# Design review: a minibinder against Drosophila cofilin

## The starting design and how it sits

The starting design is a helical minibinder of 94 residues. Its target is the cofilin/actin-depolymerizing factor homolog of Drosophila melanogaster.

Target sequence: MASGVTVSDVCKTTYEEIKKDKKHRYVIFYIRDEKQIDVETVADRNAEYDQFLEDIQKCGPGECRYGLFDFEYMHQCQGTSESSKKQKLFLMSWCPDTAKVKKKMLYSSSFDALKKSLVGVQKYIQATDLSEASREAVEEKLRATDRQ

Starting binder sequence: NEYVEDMFLGVEYAYEMRNNEETFRLLIKYMYEAATLLAEEAKHMPKHSREIIRLLKKIKRRLIKMYREGRASDKEFREVYNLVEKVEALVYSQ

Predicted starting complex, target first:
């Protein structure tokens, strides 16, 4: 059977605080005891993307994490000089190539359980290195969901 | 052996996630990684480990099933399957 990992209620509550209340910029999740996804770090609305990348890696090169980020960027409307701020929620699975195989398998197979618990996320990203997790790579994927 | 167990878990997870293409491909990649590590350790494994051989045969059977069902890319399937066969041969010959 699949991993059987569950999602703690605090993950869902923190997600709603980001999605609905705009209380935090991002949250880092981890799998506690190979059994339950739980909250590790929560960052305020002033946090920058580089801080997110630092936090998702602070566990060390042999570890995996998840991250949910409320991403903001400016979108220029086609045919005008006007621009608008876009906000998109993305959920990242951080499984660096240096992580232990068992951990990469556990995080990758448990990602769907987290997706199902966090309804309304616009983009899902499985990143295995910093080029895939970079602000530029993520922004490109999020802009691809924009309508012209 | 932890890498044989990792491969077994990888096959189980890949089979369960077979309809999620991105996750499936990552799990195949991780099974290849485990098989590579197992091949390196096989040089020092006890000869005639029935448990290891049984698990390797079970892994091969499940990989073939996933391939016939179209769940693995040809390249990644062939690389992992061939590596498992090499490990099996090494375990038999020790």
């Amino acid at each position: 059977m699949a991993s059987g990992v569950t999602v703690s209620d605090v993950c869902k509550t923190t997600y709603e605080e980001i999605k609905k209340d705009k209380k935090h910029r991002y949250v880092i999740f981890y799998i506690r005891d190979e059994k339950q996804i739980d909250v590790e770090t929560v960052a305020d609305r002033n946090a920058e993307y580089d801080q997110f990348l630092e936090d998702i890696q602070k566990c060390g090169p042999g570890e995996c994490r998840y991250g949910l980020f409320d991403f903001e960027y400016m979108h220029q409307c086609q045919g005008t000089s006007e621009s608008s701020k876009k906000q998109k929620l993305f959920l990242m699975s951080w499984c660096p190539d240096t992580a232990k195989v068992k951990k990469k398998m556990l995080y990758s197979s448990s990602f769907d359980a987290l997706k199902k618990s966090l309804v309304g996320v616009q983009k899902y990203i499985q990143a295995t290195d910093l080029s895939e997790a970079s602000r530029e790579a993520v922004e490109e994927k999020l802009r691809a969901t924009d309508r012209q | 052996n932890e890498y044989v167990e990792d491969m077994f878990l990888g096959v189980e997870y890949a089979y369960e996630m077979r309809n999620n293409e991105e996750t499936f491909r990552l799990l195949i990649k991780y099974m290849y990684e485990a098989a590579t590590l197992l091949a390196e350790e096989a040089k020092h494994m006890p000869k005639h480990s029935r448990e290891i051989i049984r698990l390797l045969k079970k892994i091969k059977r499940r990989l073939i099933k996933m391939y016939r069902e179209g769940r693995a890319s040809d390249k990644e399937f062939r690389e992992v399957y061939n590596l498992v066969e090499k490990v099996e041969a090494l375990v038999y010959s020790q």

The binder lays its first two helices against a target helix that carries V101, K104, M105, S108, S109 and D112. On binder helix 1, Y13 rests on target M105 and S109 and reaches A2 and S3 in the target's N-terminal loop. Binder E16 meets target M1 and A2, and binder M17 lies against target D112.

On binder helix 2, L27 and Y30 cover target M105, with Y30 also touching target K104. Binder E22, T23 and L26 gather around Q126 on a target strand, while binder K29 and E33 form salt bridges with target D97 and K104, respectively.

Nothing here has been measured: all structures and effects on binding are a model's predictions. Each round applies script-chosen mutations to the binder, starting from the best design so far.

## The two helices around target M105

Round 1 pairs L26->K with Y30->L on helix 2, where L26 touches target Q126 and Y30 lies over target K104 and M105. The variant is predicted to show weaker binding than the starting design, which stays in place.

K26 makes a hydrogen bond to target Q126, and L30 keeps both of the tyrosine's partners. Nearby, binder E22 and T23 lose their packing against target Q126 and S108, although other contacts appear along helix 1. These mixed changes do not assign the loss to either mutation.

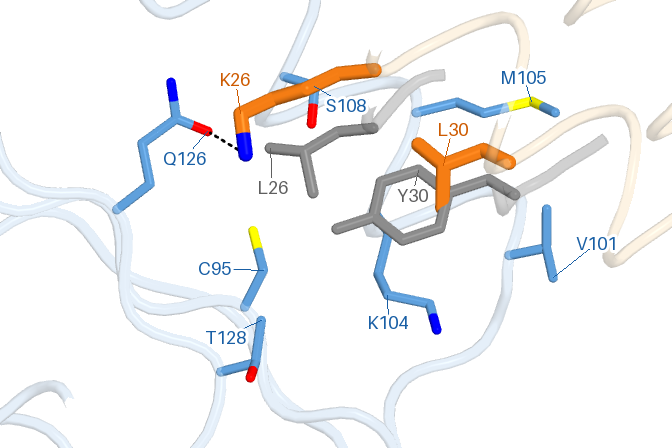
Y30->L and L26->K near target K104, M105 and Q126, with old side chains in gray, new ones in orange and target residues in blue. Dashes in these pictures mark polar contacts in a single prediction; a bond that most other predictions lack is treated as absent in the text.

Round 2 combines Y13->F, A14->T, M31->I and L38->M. Y13 spans target A2, S3, M105 and S109, M31 only grazes target M105, and the other two make no lasting contact. The variant binds the target far worse, according to the prediction, and is set aside.

The model cannot place this binder reliably, so there are no new contacts to read. Threonine and isoleucine branch at the beta carbon and could disturb the helices or their packing, but that possibility cannot be separated from the other two changes.

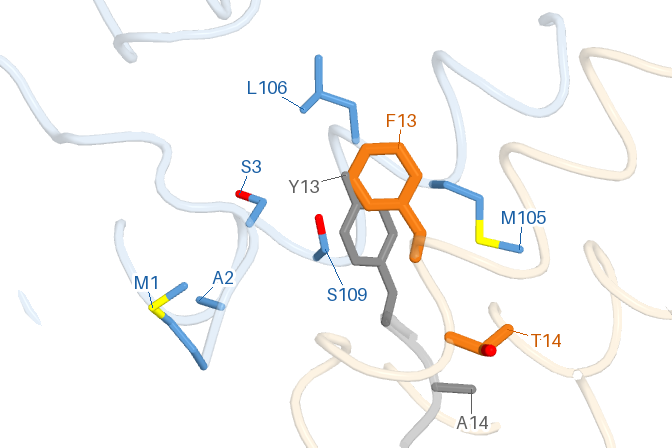
Y13->F and A14->T beside target A2, S3, M105 and S109.

Round 3 makes Y13->L and L26->K, replacing the ring between the target's N-terminal loop and helix, and the leucine against target Q126. This variant is predicted to be a slightly stronger binder than the start, and it becomes the best design so far.

L13 keeps target S3, M105 and S109, binder M17 picks up target A2, and binder L9 reaches target K102. Binder K26 and E22 both hydrogen-bond to target Q126. Leucine may supply enough nonpolar surface with less bulk, though the gain belongs to the pair.

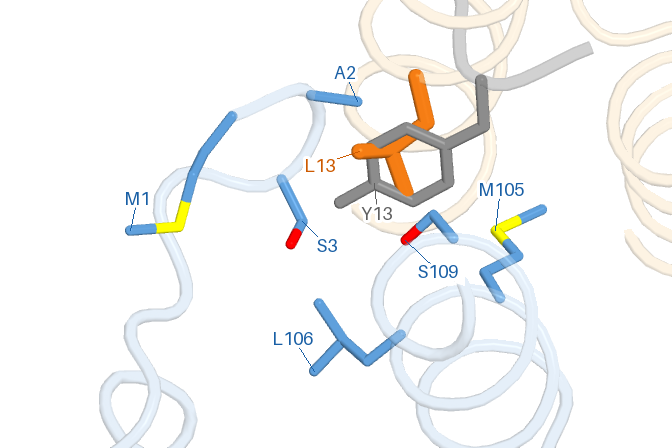
Y13->L among target A2, S3, M105 and S109.

## The target-facing side of helix 1

Round 4 introduces D6->Y, G10->M, L13->S and M17->H. D6 skims target V101, K102 and M105, and G10 is just within reach of target M105. L13 sits on target S3, M105 and S109, and M17 on target A2. With these mutations, the modelled association seems to deteriorate, and none is kept.

The binder takes a different pose. Y6 hydrogen-bonds to target E34 and lies on target K102, M105 and L106, while M10 covers target M105, S108 and S109. S13 and H17 both hydrogen-bond to target D112. The new contacts apparently do not make up for leaving the earlier arrangement.

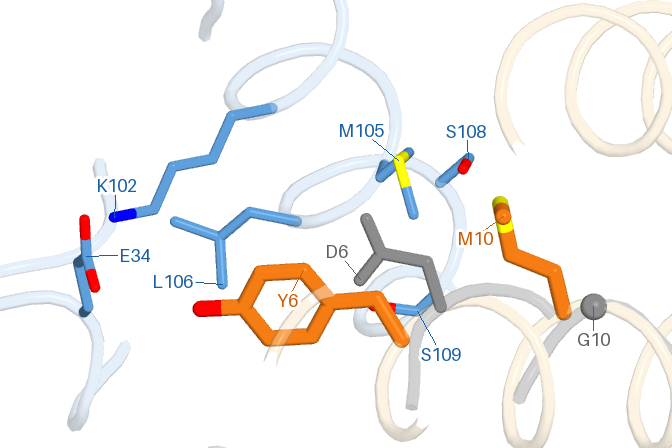
D6->Y and G10->M near target E34, K102, M105 and S109, with the old binder laid onto the new pose.

Round 5 tries G10->L and E16->V, where the glycine brushes target M105 and the glutamate touches target A2. The binder bearing them is expected to stick to the target far worse than the best design so far, and is dropped.

L10 now presses on target M105, and V16 retains target A2. Binder L9 and L13 trade target K102 and S3 for contacts at the very start of the target chain. A bulky side chain in place of glycine may prevent a close approach, although valine, a poor helix former, could also contribute.

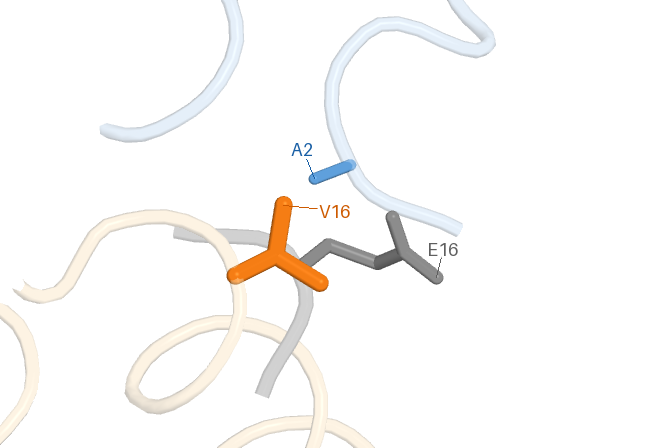
E16->V next to target A2.

## Along the target helix from K104 to D112

Round 6 joins Y30->L, over target K104 and M105, with Y92->E, at a helix 4 position with no stable target contact. The variant is predicted to show slightly weaker binding than the best design so far and is not carried forward.

L30 holds the same two target residues, and E92 stays clear of the target. Binder E2 gains a salt bridge to target K100, but binder E16 and M17 leave target A2, and binder E22 loses its hydrogen bond to target Q126. Any effect of Y92->E is presumably indirect.

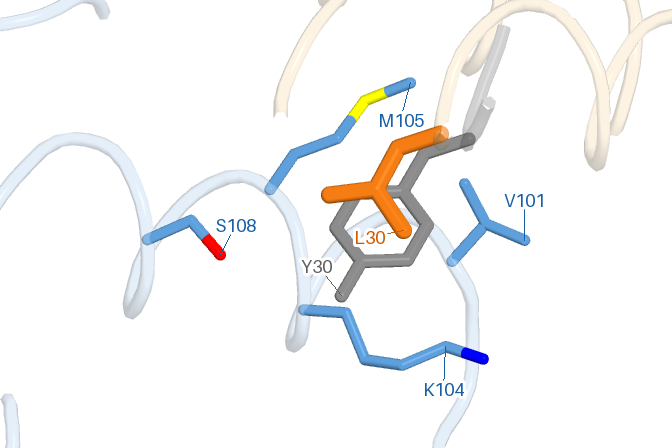
Y30->L with target V101, K104, M105 and S108.

Round 7 makes L13->V and K26->N. L13 contacts target S3, M105 and S109, and K26 hydrogen-bonds to target Q126. In the model, this variant binds far worse than the best design so far, so both positions stay as they are.

N26 preserves the hydrogen bond, whereas V13 reaches only target S109. Valine is probably too short to span the patch that leucine covers, though the two mutations are not tested separately.

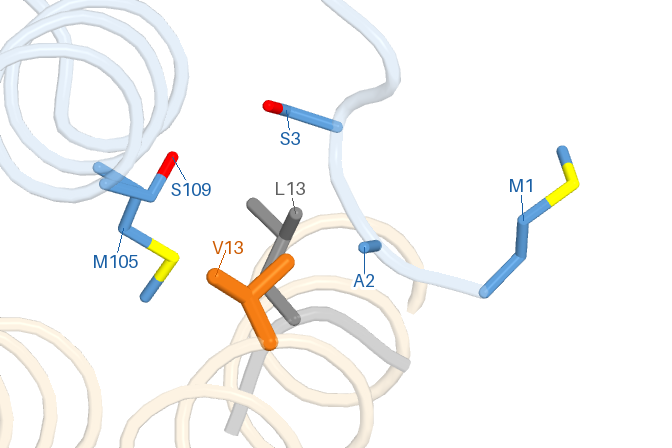
L13->V beside target S3, M105 and S109.

Round 8 applies Y30->L alone, removing the aromatic ring from target K104 and M105. The variant is computed to be essentially no different in binding from the best design so far, which is retained.

L30 touches both residues, and the only loss is a hydrogen bond from binder N20 to target D112. Nonpolar cover for the methionine and the lysine's hydrocarbon stem seems to be enough here. The comparison also suggests that the slight loss in round 6 involves Y92->E.

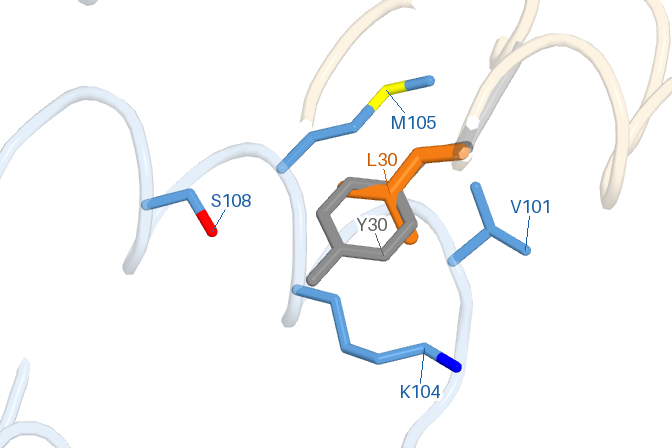
Y30->L against target K104 and M105, with V101 and S108 also drawn.

Round 9 tests M17->Y, at a residue that leans on target A2. With this mutation, the predicted association seems to hold, and M17 stays.

Y17 lies against target S109 and hydrogen-bonds to the backbone of target S3 and S109. Salt bridges also appear from binder E2 and E22 to target K100 and K115. Polar groups must give up water to pair, which may be why the extra contacts bring no net gain.

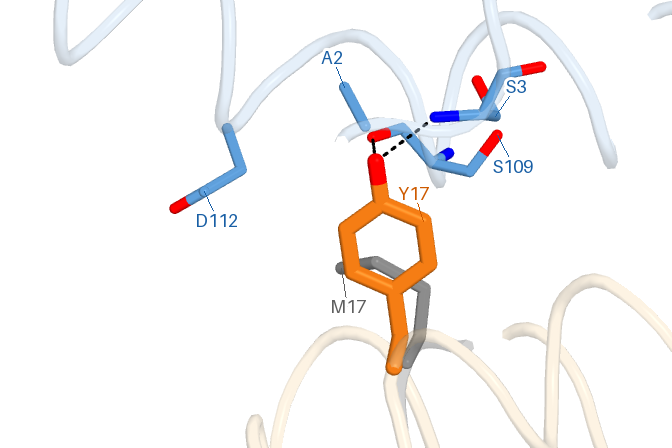
M17->Y among target A2, S3, S109 and D112.

Round 10 couples Y30->L, again over target K104 and M105, with K47->R in a binder loop that makes no persistent target contact. The binder bearing both is expected to stick about as well as the best design so far, and does not replace it.

L30 keeps the tyrosine's partners and R47 finds none. Binder E2 pairs with target K100, while binder N20 loses its hydrogen bond to target D112. Exchanging one positive side chain for another off the interface appears to matter little.

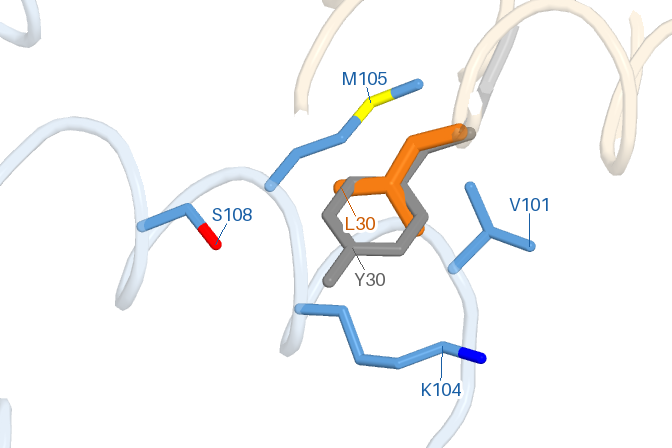
Y30->L facing target V101, K104, M105 and S108.

## The edge around target V101

Round 11 makes D6->Y by itself, where the aspartate lightly touches target V101, K102 and M105. The variant is predicted to show weaker binding than the best design so far, so D6 remains.

Y6 settles against target K102, but farther along the binder, E16 and M17 lose target A2 and N20 loses target D112. A small acidic residue may suit this lysine-rich stretch of the target better than a large neutral ring.

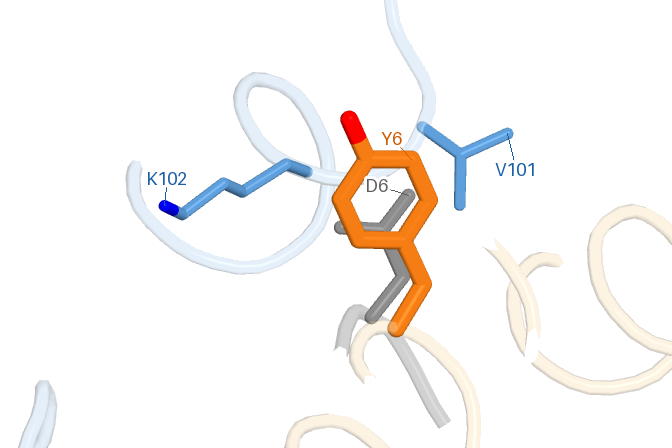
D6->Y beside target V101 and K102.

Round 12 tests E33->D, where the glutamate lies against target V101 and forms a salt bridge with target K104. The variant binds worse than the best design so far, by the model's estimate, and E33 is kept.

D33 makes only glancing contact with either residue. Aspartate has the same charge but is one methylene shorter, so reach is the likely issue.

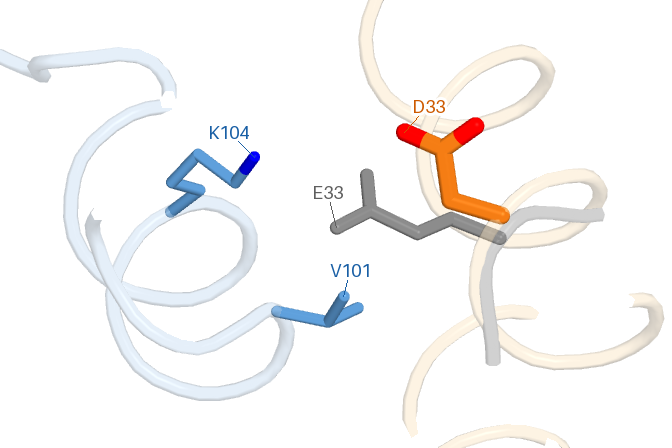
E33->D opposite target V101 and K104.

## Binder position 30 and the scaffold behind the interface

Round 13 combines M7->L, Y30->L, K47->R and Q94->N. Of the four old residues, only Y30 steadily touches the target, at K104 and M105. The variant is predicted to be a stronger binder than the best design so far, and all four mutations are carried forward.

L30 now reaches target V101 as well as K104 and M105, while the other three remain off the interface. Since Y30->L with K47->R is neutral in round 10, the gain seems to need M7->L, Q94->N or both. Altered packing within the binder is one possible cause.

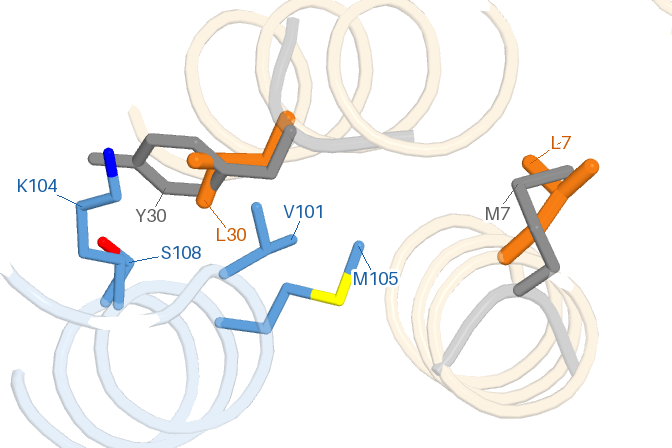
Y30->L and M7->L, shown with target V101, K104, M105 and S108.

Round 14 makes S73->T, at a binder loop position with no regular target contact. With this mutation, the computed association seems to improve, and the variant becomes the best design so far.

T73 does not engage the target either, and binder L30 loses its contact with target V101. The contacts do not explain the gain.

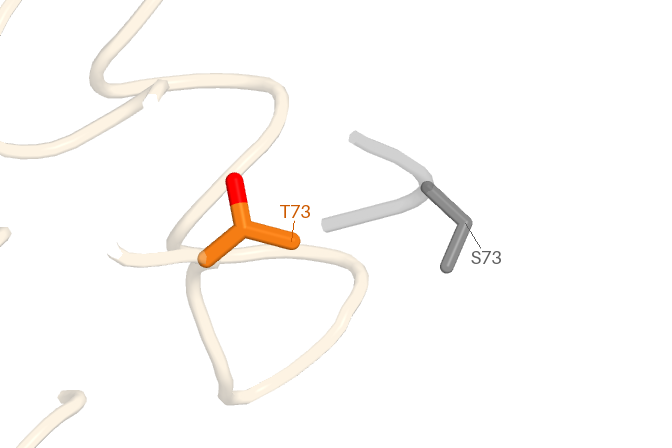
S73->T, with the old binder laid onto the new pose and no target residue close enough to draw.

## Target Q126, M105 and the N-terminal loop

Round 15 pairs K26->L with L30->N. K26 lies against target Q126 and hydrogen-bonds to it, while L30 covers target K104 and M105. The binder bearing these mutations is predicted to stick far worse than the best design so far, and is discarded.

L26 only skims target S108 and Q126. N30 still touches target K104 and M105, but binder E2, D6 and L9 lose their contacts with target K100, V101 and M105, respectively. A polar amide is plausibly a poor cover for methionine, though this round alone cannot separate the two changes.

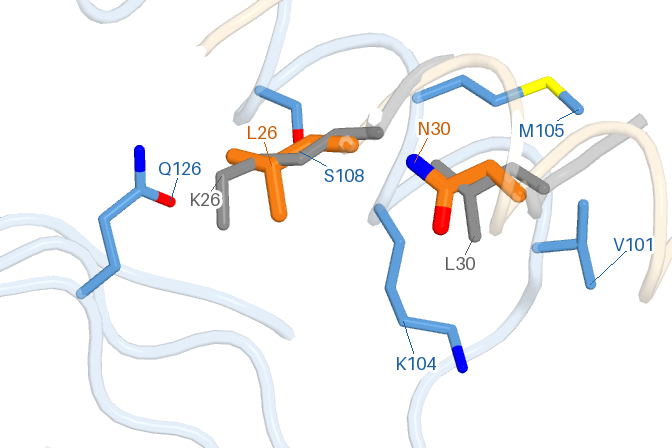
L30->N and K26->L near target K104, M105, S108 and Q126.

Round 16 tries E16->M, where the glutamate rests on target A2. The variant is expected to show binding on par with the best design so far, and E16 stays.

M16 keeps the same partner. Binder M31 gains a contact with target M105, and binder K26 loses its packing against target Q126. The contact with target A2 seems not to depend on a negative charge.

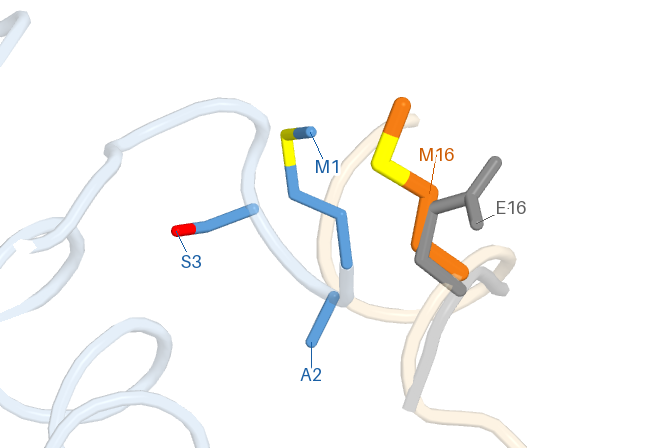
E16->M alongside target M1, A2 and S3.

Round 17 combines N1->H, at a terminal residue with no steady partner, and L30->P, over target K104 and M105. The variant is modelled to bind far worse than the best design so far and is not kept.

H1 stays off the target, and P30 retains only target M105. Despite some new contacts from helix 2, binder helix 1 loses the same ones as in round 15. Proline lacks the backbone NH that a helix uses for hydrogen bonding, so distortion of helix 2 is the likeliest cause, although it is not tested alone.

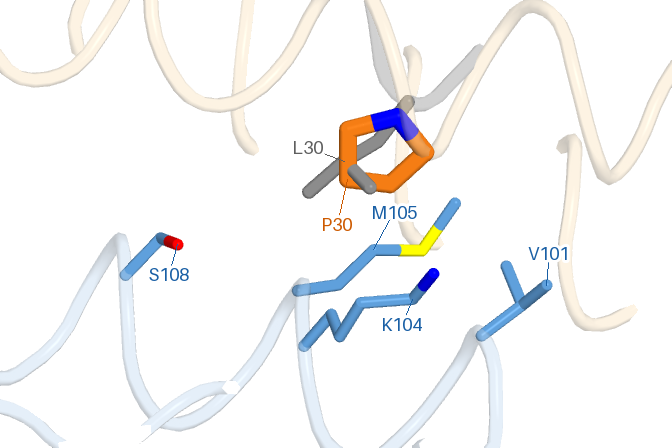
L30->P with target V101, K104, M105 and S108.

Round 18 applies K26->L alone, replacing the lysine that touches and hydrogen-bonds to target Q126. The variant is predicted to be about the same in binding as the best design so far, which keeps K26.

L26 rests on target S108 instead. The hydrogen bond therefore appears dispensable, which points to L30->N as the main source of the loss in round 15.

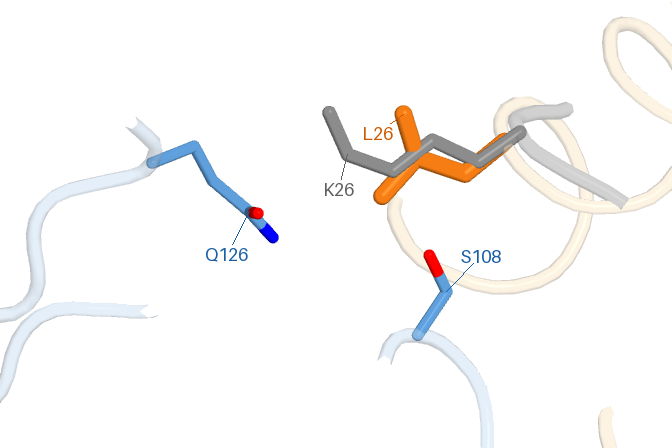
K26->L near target S108 and Q126.

## The interface as a whole

The best design overall comes from round 14. It carries M7->L, Y13->L, L26->K, Y30->L, K47->R, S73->T and Q94->N. It is predicted to bind far better than the start, and its interface is modelled with confidence.

Final binder sequence: NEYVEDLFLGVELAYEMRNNEETFRKLIKLMYEAATLLAEEAKHMPRHSREIIRLLKKIKRRLIKMYREGRATDKEFREVYNLVEKVEALVYSN

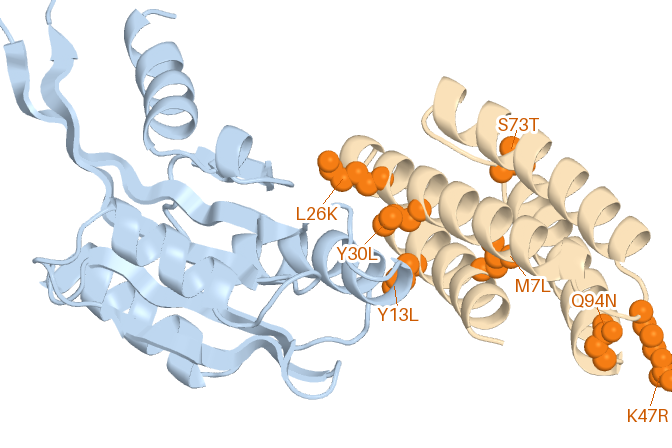
The final complex, with the target in pale blue, the binder in pale orange and the side chains that differ from the start as orange spheres.

## What this target wants from a binder

The predictions favor a nonpolar patch centered on target M105, supplied here by binder L9, L13, L27 and L30. Leucine suits binder position 13, where it spans target S3, M105 and S109. The variants with valine, serine or phenylalanine there all fare worse, though each carries other mutations. Binder position 30 accepts leucine or tyrosine, while the variants with asparagine or proline fall far behind.

Beside this patch, the predictions favor acidic residues near the target's lysines. Binder E33 needs glutamate's length to reach target K104, binder D6 is preferred over tyrosine, and binder E2 pairs with target K100. The rest of the rim is more tolerant, accepting glutamate or methionine at binder position 16, methionine or tyrosine at 17, and lysine or leucine at 26. Conservative changes off the interface can also improve predicted binding, as S73->T does, for reasons the contacts do not reveal.

The predictions argue against shortening binder E33, placing a large ring at binder position 6, or putting a small polar or helix-breaking residue at position 30. With less certainty, because those mutations come only in combinations, they also argue against shrinking binder L13 or adding bulk at binder G10.